# Designing an antibody Fv against a putative Thermobacillus nucleotidyltransferase

This site on a putative nucleotidyltransferase from Thermobacillus poses a mixed chemical problem. Glutamates, lysines and arginines crowd around leucines, valines and tyrosines, so a binder must cover nonpolar surface without stranding charged groups away from water.

Target sequence: MPERILARLQALCSDTPALERLVLFGSRAKGTHKYNSDIDLAAYWNGKPPADFHSRVDDAVELYSFDLVDANAVANPLLREEIEKYGVVLYEKERQEE

Starting Fv: VH: EVQLVQSGPELKKPGASVKVSCKASGYTFKYYPINWVRQAPGQGLEWMGWILTYSGDPTYADDFKGRFVFSLDTSVSTAYLQISSLKAEDTAVYYCERNYILTNWGQGTLVTVSS VL: DIQVTQSPSSLSASVGDRVTITCITSTDVSFPLNWYQQKPGKVPKLLISGLSLLRPGVPSRFSGSGSGTDFTLTISSLQPEDVATYYCLQKYGPLLTFGQGTKVEIK

Predicted starting complex, target first:
């Protein structure tokens, strides 16, 4: 993933208070991707996701295709393993106590 | 706040066993794997492996397959590192930490193995 | 296993100098690398996550960059409190690998 796209995604995440964590998974996280592979993203939320987050991710990744998964809602154990074991954390909110 | 509190220092003889505990608080334990990291005196950091807290499935780095065992007691939000057949070269500080970004390190546990 | 080669292993510089630390991975990894600072007697502290994201409270003189197999931590103007050992950390599949560390000292 290009450094510019990563920086844009991280800036969006920093500007999204309800977002706890953003994880890259799938072929790009495993290093098996092609140039046109989707950017597979899993987002962890504190509360409900902002209604505009998907469109803001679309802007941030420019011409790249992406998939955005609500990690809090994943029921499939194989998908959860992909995210948690093989995923790469792109952003995690640094929390002060309460 | 997120805290990882480890058990106190251990002094052991070669051939003995040790079990280091890492008690987590301030977050939902099952959502974050626990890593173990070793630092021998004057040496760098070595990632030993991790344990998935929702399933208890461990992954070990190659150099730590064998005498090193990770385990959990989820009822008390605690991870464990057990080292069997201790050798002098096992003398080190052992850290636990949460897998993501590794911002929350335990304070470390010194294990000293000497004759 | 992925090998991570960190250079230099140690350096000595004056206050105000620009300092550069490099990590080279053995394979092309397409995702970000973390940087840690460990002061003597202290636990490691995360400085930079996700290649270039500076953590809150970390001075702006620290920056990270790189791609492919080459990654760099830069201190634009070295300060006395920056005396520490610095490590990069990389993930490939389920495995994490630290660089061997770079000890930074003041002349």
């Amino acid at each position: 993933m290009p450094e510019r796209i990563l920086a844009r995604l991280q800036a969006l995440c920093s500007d999204t208070p309800a977002l706890e964590r953003l994880v890259l998974f799938g072929s790009r996280a495993k290093g098996t991707h092609k140039y046109n592979s989707d950017i597979d993203l899993a987002a962890y939320w504190n509360g409900k996701p902002p209604a505009d987050f998907h469109s803001r991710v679309d802007d941030a990744v420019e011409l790249y295709s992406f998939d955005l998964v609500d990690a809090n809602a994943v029921a499939n154990p194989l998908l959860r393993e992909e995210i948690e074991k093989y995923g790469v954390v792109l952003y995690e909110k640094e929390r002060q106590e309460e | 706040e997120v805290q990882l509190v480890q058990s106190g220092p251990e002094l052991k003889k070669p051939g003995a066993s040790v079990k280091v505990s890492c008690k987590a608080s301030g977050y939902t334990f099952k959502y974050y794997p626990i890593n173990w990291v070793r630092q021998a005196p004057g040496q760098g950091l070595e990632w030993m492996g991790w344990i998935l807290t929702y399933s208890g499935d461990p992954t070990y780095a190659d150099d730590f397959k064998g005498r090193f065992v990770f385990s959990l007691d989820t009822s008390v939000s605690t991870a464990y590192l057990q080292i069997s057949s201790l050798k002098a070269e096992d003398t080190a500080v052992y850290y636990c930490e949460r897998n993501y970004i590794l911002t929350n390190w335990g304070q470390g546990t010194l294990v000293t193995v000497s004759s | 296993d992925i090998q991570v080669t960190q250079s230099p292993s140690s350096l000595s510089a004056s206050v105000g100098d620009r300092v550069t630390i490099t990590c080279i991975t053995s394979t092309d990894v397409s995702f970000p690398l973390n940087w840690y600072q460990q002061k003597p007697g202290k636990v490691p502290k995360l400085l930079i996550s996700g290649l270039s994201l500076l953590r809150p409270g970390v001075p702006s003189r620290f920056s990270g960059s790189g791609s492919g197999t080459d990654f760099t931590l830069t201190i634009s103007s070295l300060q006395p409190e920056d005396v520490a050992t610095y490590y990069c950390l990389q993930k490939y599949g389920p495995l994490l690998t630290f660089g061997q560390g770079t000890k930074v000292e003041i002349k």

All structures and outcomes here are computed, not measured, with each mutation's effect inferred from a predicted interface. Binder residues are marked VH or VL and numbered sequentially along each chain; other residues are the target's. Each design is built on the current lead and compared with it, beginning with the starting Fv, which has no reliable modelled pose.

## Design 1: VL S30G + L51E

Q: VL S30 (CDR-L1) and L51 (CDR-L2) have no established contacts. How does S30G + L51E alter the predicted interaction?

A: The predicted interaction is diminished. Adding flexibility and an acid yields no dependable pose, so contacts cannot explain the decline.

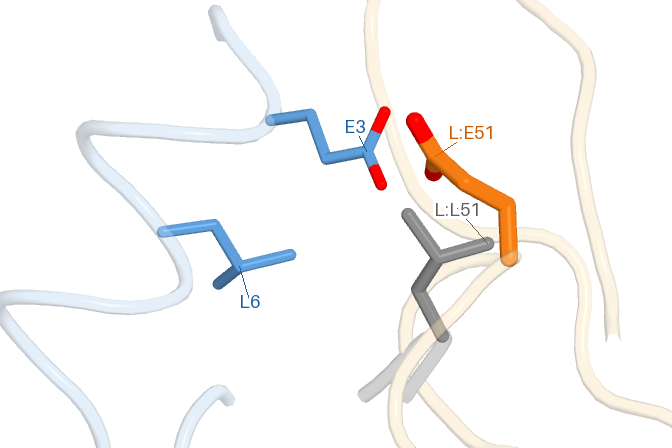
VL L51E is shown near target E3 and L6, with the old side chain gray, the new one orange and target residues blue. These views use one predicted model apiece and draw its polar contacts as dashes; a bond that most other predictions lack is treated as absent in the text.

## Design 2: VH N99R

Q: VH N99, in CDR-H3, has no known partner. Does N99R gain or lose predicted affinity?

A: It loses predicted affinity. Arginine brings length and positive charge, but the complex stays too uncertain to show why that hurts.

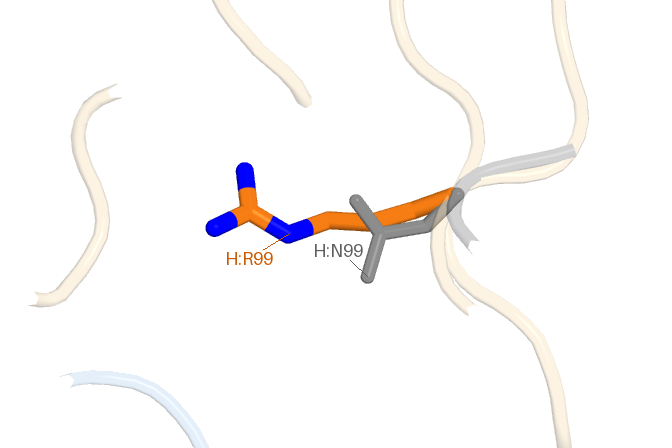
VH N99R is shown with the old binder laid onto the new pose and no target residue close enough to draw.

## Design 3: VL P94L

Q: VL P94, in CDR-L3, has no defined contacts. Would P94L strengthen the modelled grip?

A: No, it weakens the modelled grip. Losing proline may loosen the loop, though there is no trustworthy pose to check this against.

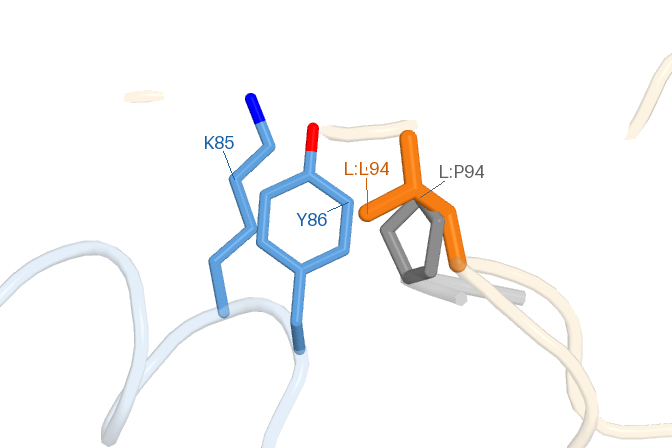
VL P94L is shown near target K85 and Y86.

## Design 4: VL V29D + L51T

Q: VL V29 (CDR-L1) and L51 are nonpolar residues without assigned partners. How does V29D + L51T alter the predicted interaction?

A: The predicted interaction is diminished. Both positions become more polar, but the binder remains unplaced and neither mutation can be singled out.

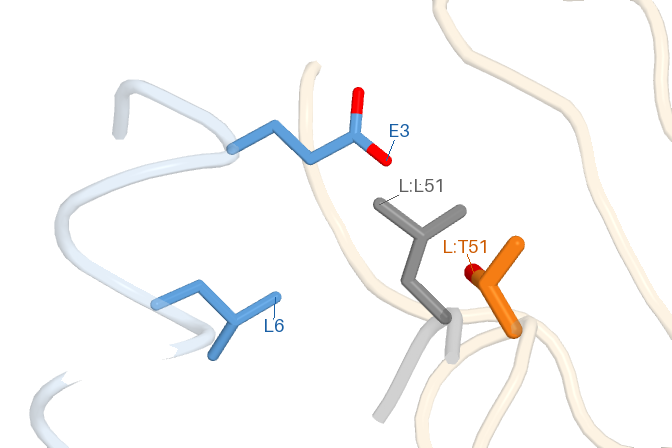
VL L51T is shown near target E3 and L6.

## Design 5: VH L52Y + R98K

Q: Contacts are undefined for VH L52 (CDR-H2) and R98 (CDR-H3). Does L52Y + R98K gain or lose predicted affinity?

A: Predicted affinity falls. One mutation adds a ring and the other keeps a positive charge; without a settled pose, the cause is unknown.

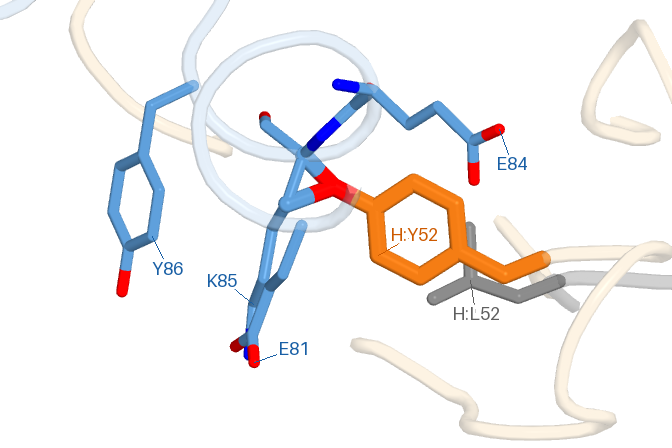
VH L52Y is shown near target E81, E84, K85 and Y86.

## Design 6: VL K91Y

Q: VL K91, in CDR-L3, has no established partner. Would K91Y strengthen the modelled grip?

A: No, the modelled grip weakens. A rigid ring replaces a flexible, charged side chain, and no credible pose emerges to explain the loss.

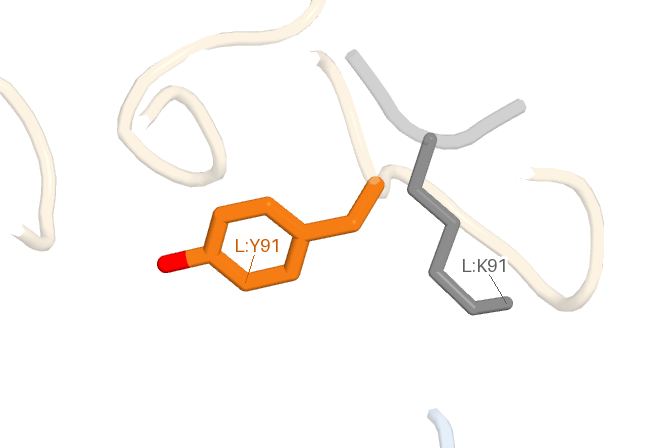
VL K91Y is shown with the old binder laid onto the new pose and no target residue close enough to draw.

## Design 7: VH N99D + VL P56A + VL Y92L

Q: VH N99, VL P56 (CDR-L2) and VL Y92 (CDR-L3) have no known contacts. How does N99D + P56A + Y92L alter the predicted interaction?

A: The predicted interaction is greatly enhanced, and a well-defined pose appears. VH D99 forms a salt bridge with target R21, despite lying near the like-charged E92. The VL A56 backbone hydrogen-bonds to target E94, and VL L92 rests against target K30.

An acid facing R21 may suit this spot where the earlier arginine does not, and alanine offers a backbone NH that proline lacks. No mutation earns sole credit, and all three carry forward in the current lead.

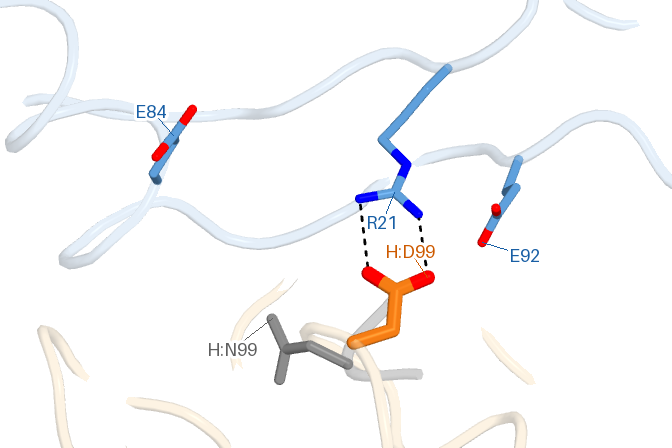
VH N99D is shown near target R21, E84 and E92.

## Design 8: VL L53Y + R55H + L92W

Q: In CDR-L2, VL L53 lies against target Q10 and Y91, while VL R55 packs and forms a salt bridge with target E94. VL L92 meets target K30. Does L53Y + R55H + L92W gain or lose predicted affinity?

A: It loses a great deal of predicted affinity, and the pose becomes unreliable. Short, mostly neutral histidine probably cannot keep the salt bridge, and the larger rings may crowd the leucine sites. These effects cannot be separated.

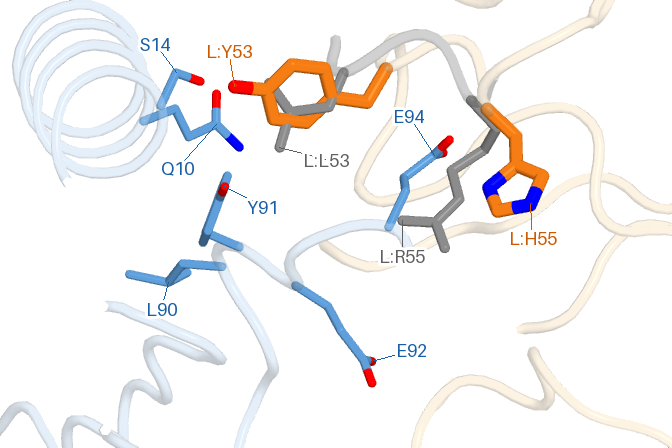
VL L53Y + R55H is shown near target Q10, S14, L90, Y91, E92 and E94.

## Design 9: VL K91L

Q: VL K91 hydrogen-bonds to the backbone of target K85 and G87 and leans on V88. Would K91L strengthen the modelled grip?

A: No, the modelled grip is far weaker, with no dependable pose left. Leucine cannot donate side-chain hydrogen bonds to backbone carbonyls. Since tyrosine also fares worse here, lysine's reach and amino tip probably both matter.

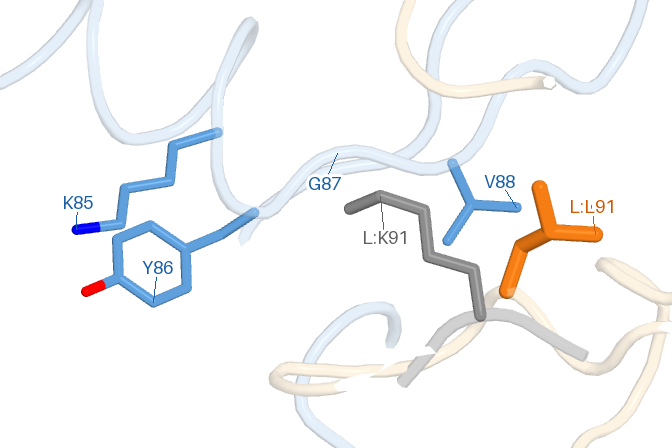
VL K91L is laid onto the earlier design's pose, near target K85, Y86, G87 and V88.

## Design 10: VH D57Q

Q: VH D57, in CDR-H2, forms a salt bridge with target K85. How does D57Q alter the predicted interaction?

A: The predicted interaction is diminished. Neutral VH Q57 only grazes target K85, so this single mutation suggests that the charge pairing is useful.

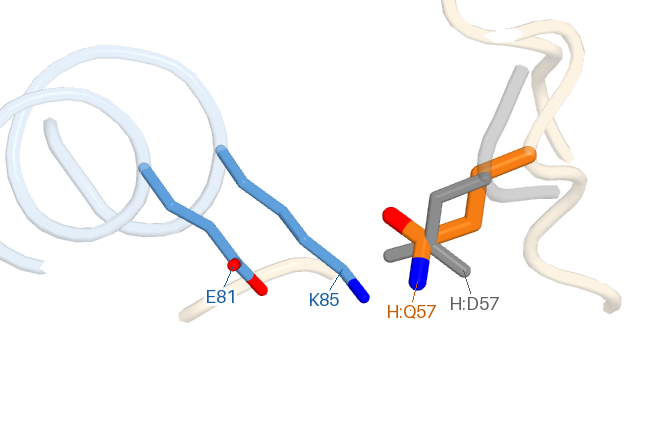
VH D57Q is shown near target E81 and K85.

## Design 11: VL S52K

Q: VL S52, in CDR-L2, just brushes target Q10. Does S52K gain or lose predicted affinity?

A: Neither; predicted affinity is roughly conserved, and the mutation is not kept. VL K52 lies against target E3 and A7 and forms a salt bridge with E3. The cost of ordering and partly dehydrating a lysine may cancel that benefit.

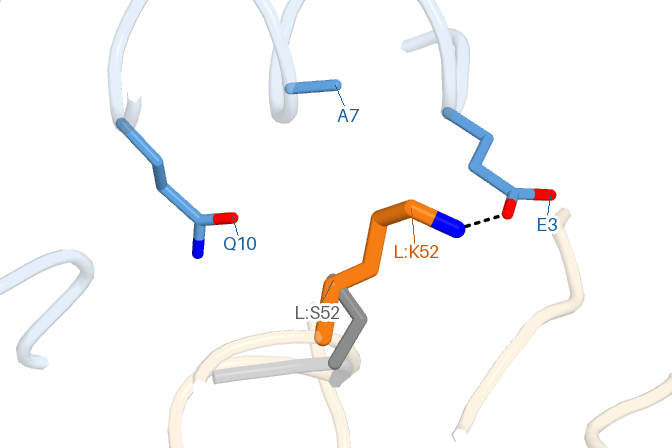
VL S52K is shown near target E3, A7 and Q10.

## Design 12: VH D99N + Y100F + T103I

Q: In CDR-H3, VH D99 pairs with target R21, and VH T103 skims target E92. VH Y100 packs against target E84 and V89 and hydrogen-bonds to the E84 backbone. Would D99N + Y100F + T103I strengthen the modelled grip?

A: No, it weakens the modelled grip. VH N99 has no stable contact, F100 keeps only target V89, and I103 barely reaches target E97. Further away, VL S30 loses its contacts with target M1, and VL G93 its backbone bond to target A29. Removing the charge and the hydroxyl plausibly costs two anchors, although their shares are unknown.

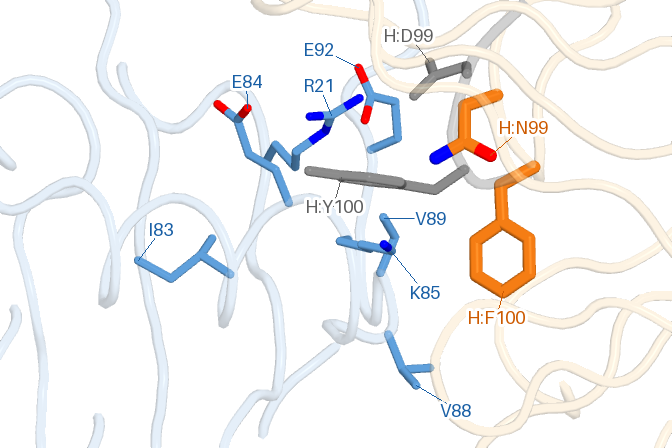
VH D99N + Y100F is shown near target R21, E84, V89 and E92.

## Design 13: VH Y32F + VH T59N + VL L51A

Q: VH Y32 (CDR-H1) lightly touches target R21, and VH T59 (CDR-H2) grazes target K85. VL L51 sits against target E3 and L6. How does Y32F + T59N + L51A alter the predicted interaction?

A: The predicted interaction is sharply diminished, and the pose is no longer credible. Lost leucine packing is a likely contributor, consistent with the glutamate and threonine designs at VL 51. However, that position never changes alone.

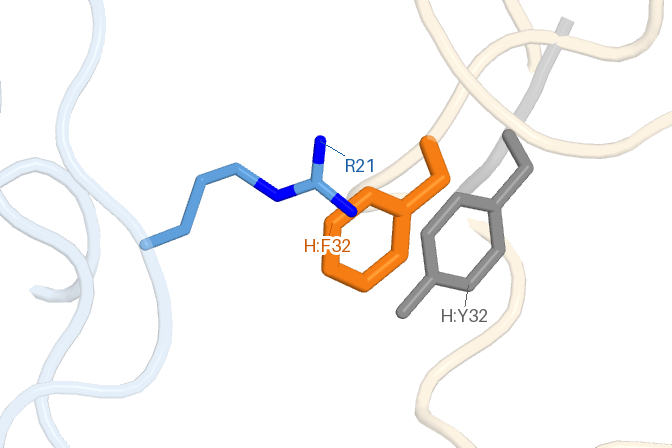
VH Y32F is shown near target R21.

## Design 14: VH Y100W + VL A56P

Q: VH Y100 engages target E84 and V89, and the VL A56 backbone bonds to target E94. Does Y100W + A56P gain or lose predicted affinity?

A: Predicted affinity drops steeply. VH W100 keeps tyrosine's contacts and also presses on target R21, while the salt bridge from VH D99 to R21 disappears. VL P56 touches target E94 without the hydrogen bond. The larger ring may disturb R21, and proline's missing NH may add to the loss.

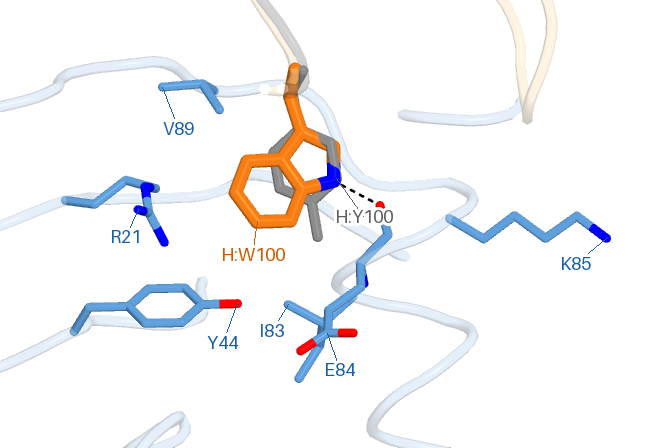
VH Y100W is shown near target R21, Y44, I83, E84, K85 and V89.

## Design 15: VH Y31D

Q: VH Y31, in CDR-H1, makes no persistent contact with the target. Would Y31D strengthen the modelled grip?

A: Yes, it strengthens predicted binding and joins the current lead. VH D31 makes no persistent contact either, so the contacts do not explain the gain.

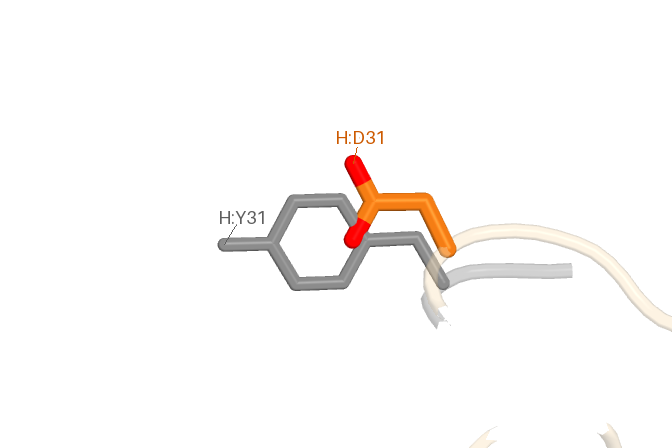
VH Y31D is shown with no target residue close enough to draw.

## Design 16: VH Y54R + VL F31L

Q: VH Y54 (CDR-H2) rests on target R80 and E84, and VL F31 (CDR-L1) on target L24, R28 and A29. How does Y54R + F31L alter the predicted interaction?

A: The predicted interaction is enhanced, and both mutations enter the current lead. VH R54 forms a salt bridge with target E84 and still lies along R80, despite their like charges. VL L31 contacts target A29 and V88, while VL S30 gains a backbone-to-backbone hydrogen bond with target M1. Either the new charge pair or a better-seated CDR-L1 could account for the gain.

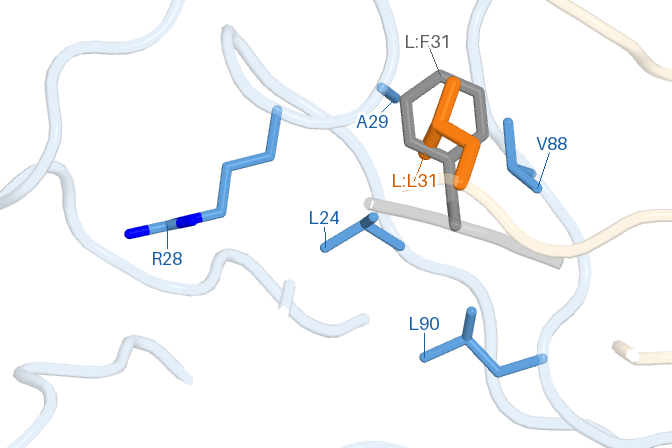
VL F31L is shown near target L24, R28, A29, V88 and L90.

## Design 17: VH D57Y + VL G50I

Q: VH D57 pairs with target K85 near the like-charged E81, and the backbone of VL G50 (CDR-L2) hydrogen-bonds to target Q10. Does D57Y + G50I gain or lose predicted affinity?

A: It loses predicted affinity by a wide margin. VH Y57 merely packs against target K85, and VL I50 meets target L6, V89 and L90 without the Q10 bond. VH I101 also loses contact with target E92, and VL L53 with target Y91. The missing salt bridge echoes D57Q, and isoleucine may wedge the surfaces apart.

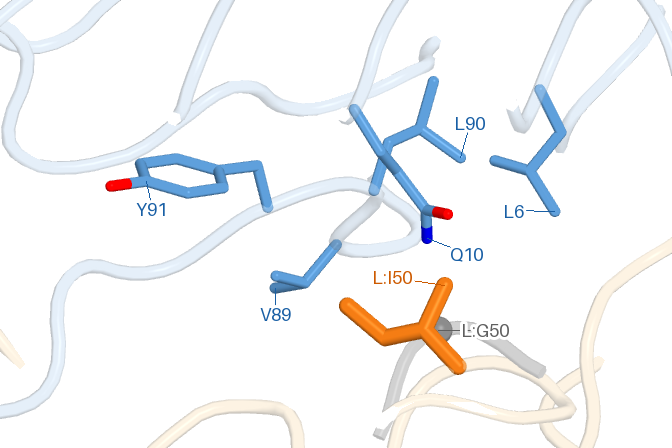
VL G50I is shown near target L6, Q10, V89, L90 and Y91.

## The overall best design

Design 16 is the best, carrying VH Y31D + Y54R + N99D and VL F31L + P56A + Y92L. Its modelled interface is well defined, and it is predicted to bind far better than the starting Fv.

Final Fv: VH: EVQLVQSGPELKKPGASVKVSCKASGYTFKDYPINWVRQAPGQGLEWMGWILTRSGDPTYADDFKGRFVFSLDTSVSTAYLQISSLKAEDTAVYYCERDYILTNWGQGTLVTVSS VL: DIQVTQSPSSLSASVGDRVTITCITSTDVSLPLNWYQQKPGKVPKLLISGLSLLRAGVPSRFSGSGSGTDFTLTISSLQPEDVATYYCLQKLGPLLTFGQGTKVEIK

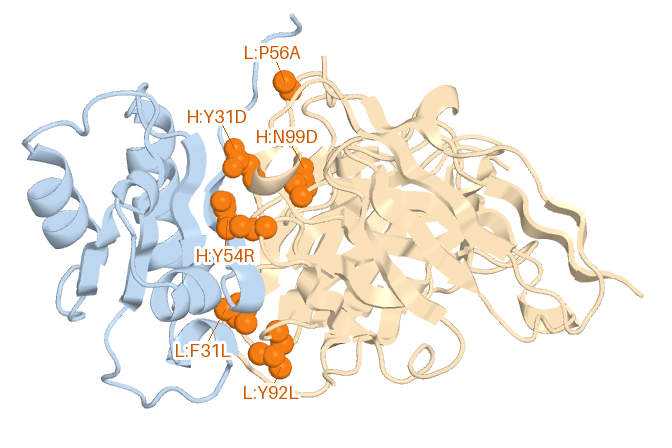
The final complex is shown with the target pale blue, the binder pale orange and side chains that differ from the start as orange spheres.

## What this target wants from a binder

The predictions favor well-placed polar anchors. Single mutations best support lysine at VL 91, bonding to the backbone of target K85 and G87, and aspartate at VH 57, facing target K85. Combined mutations suggest arginines at VH 54 and VL 55 for target E84 and E94, and aspartate at VH 99, which pairs with target R21 in Design 7, although that bridge is not among the final contacts. Aspartate is also favored at VH 31, for unclear reasons.

Around these anchors, the models favor moderately sized nonpolar side chains. VL L31 and P32 cover target A29, V88 and L90, while VH Y100 and I101 cover V89. Leucines at VL 51, 53 and 92 meet target L6, Y91 and K30, and VH W50, VH L52 and VL P94 surround target K85. VL S30, G50, A56 and G93 supply backbone hydrogen bonds.

The predictions argue against neutralizing the anchors and, less certainly, against bulk at VL 50, proline at VL 56, tryptophan at VH 100, or smaller or polar residues at VL 51. Extra contacts alone, even a salt bridge, do not guarantee better predicted binding.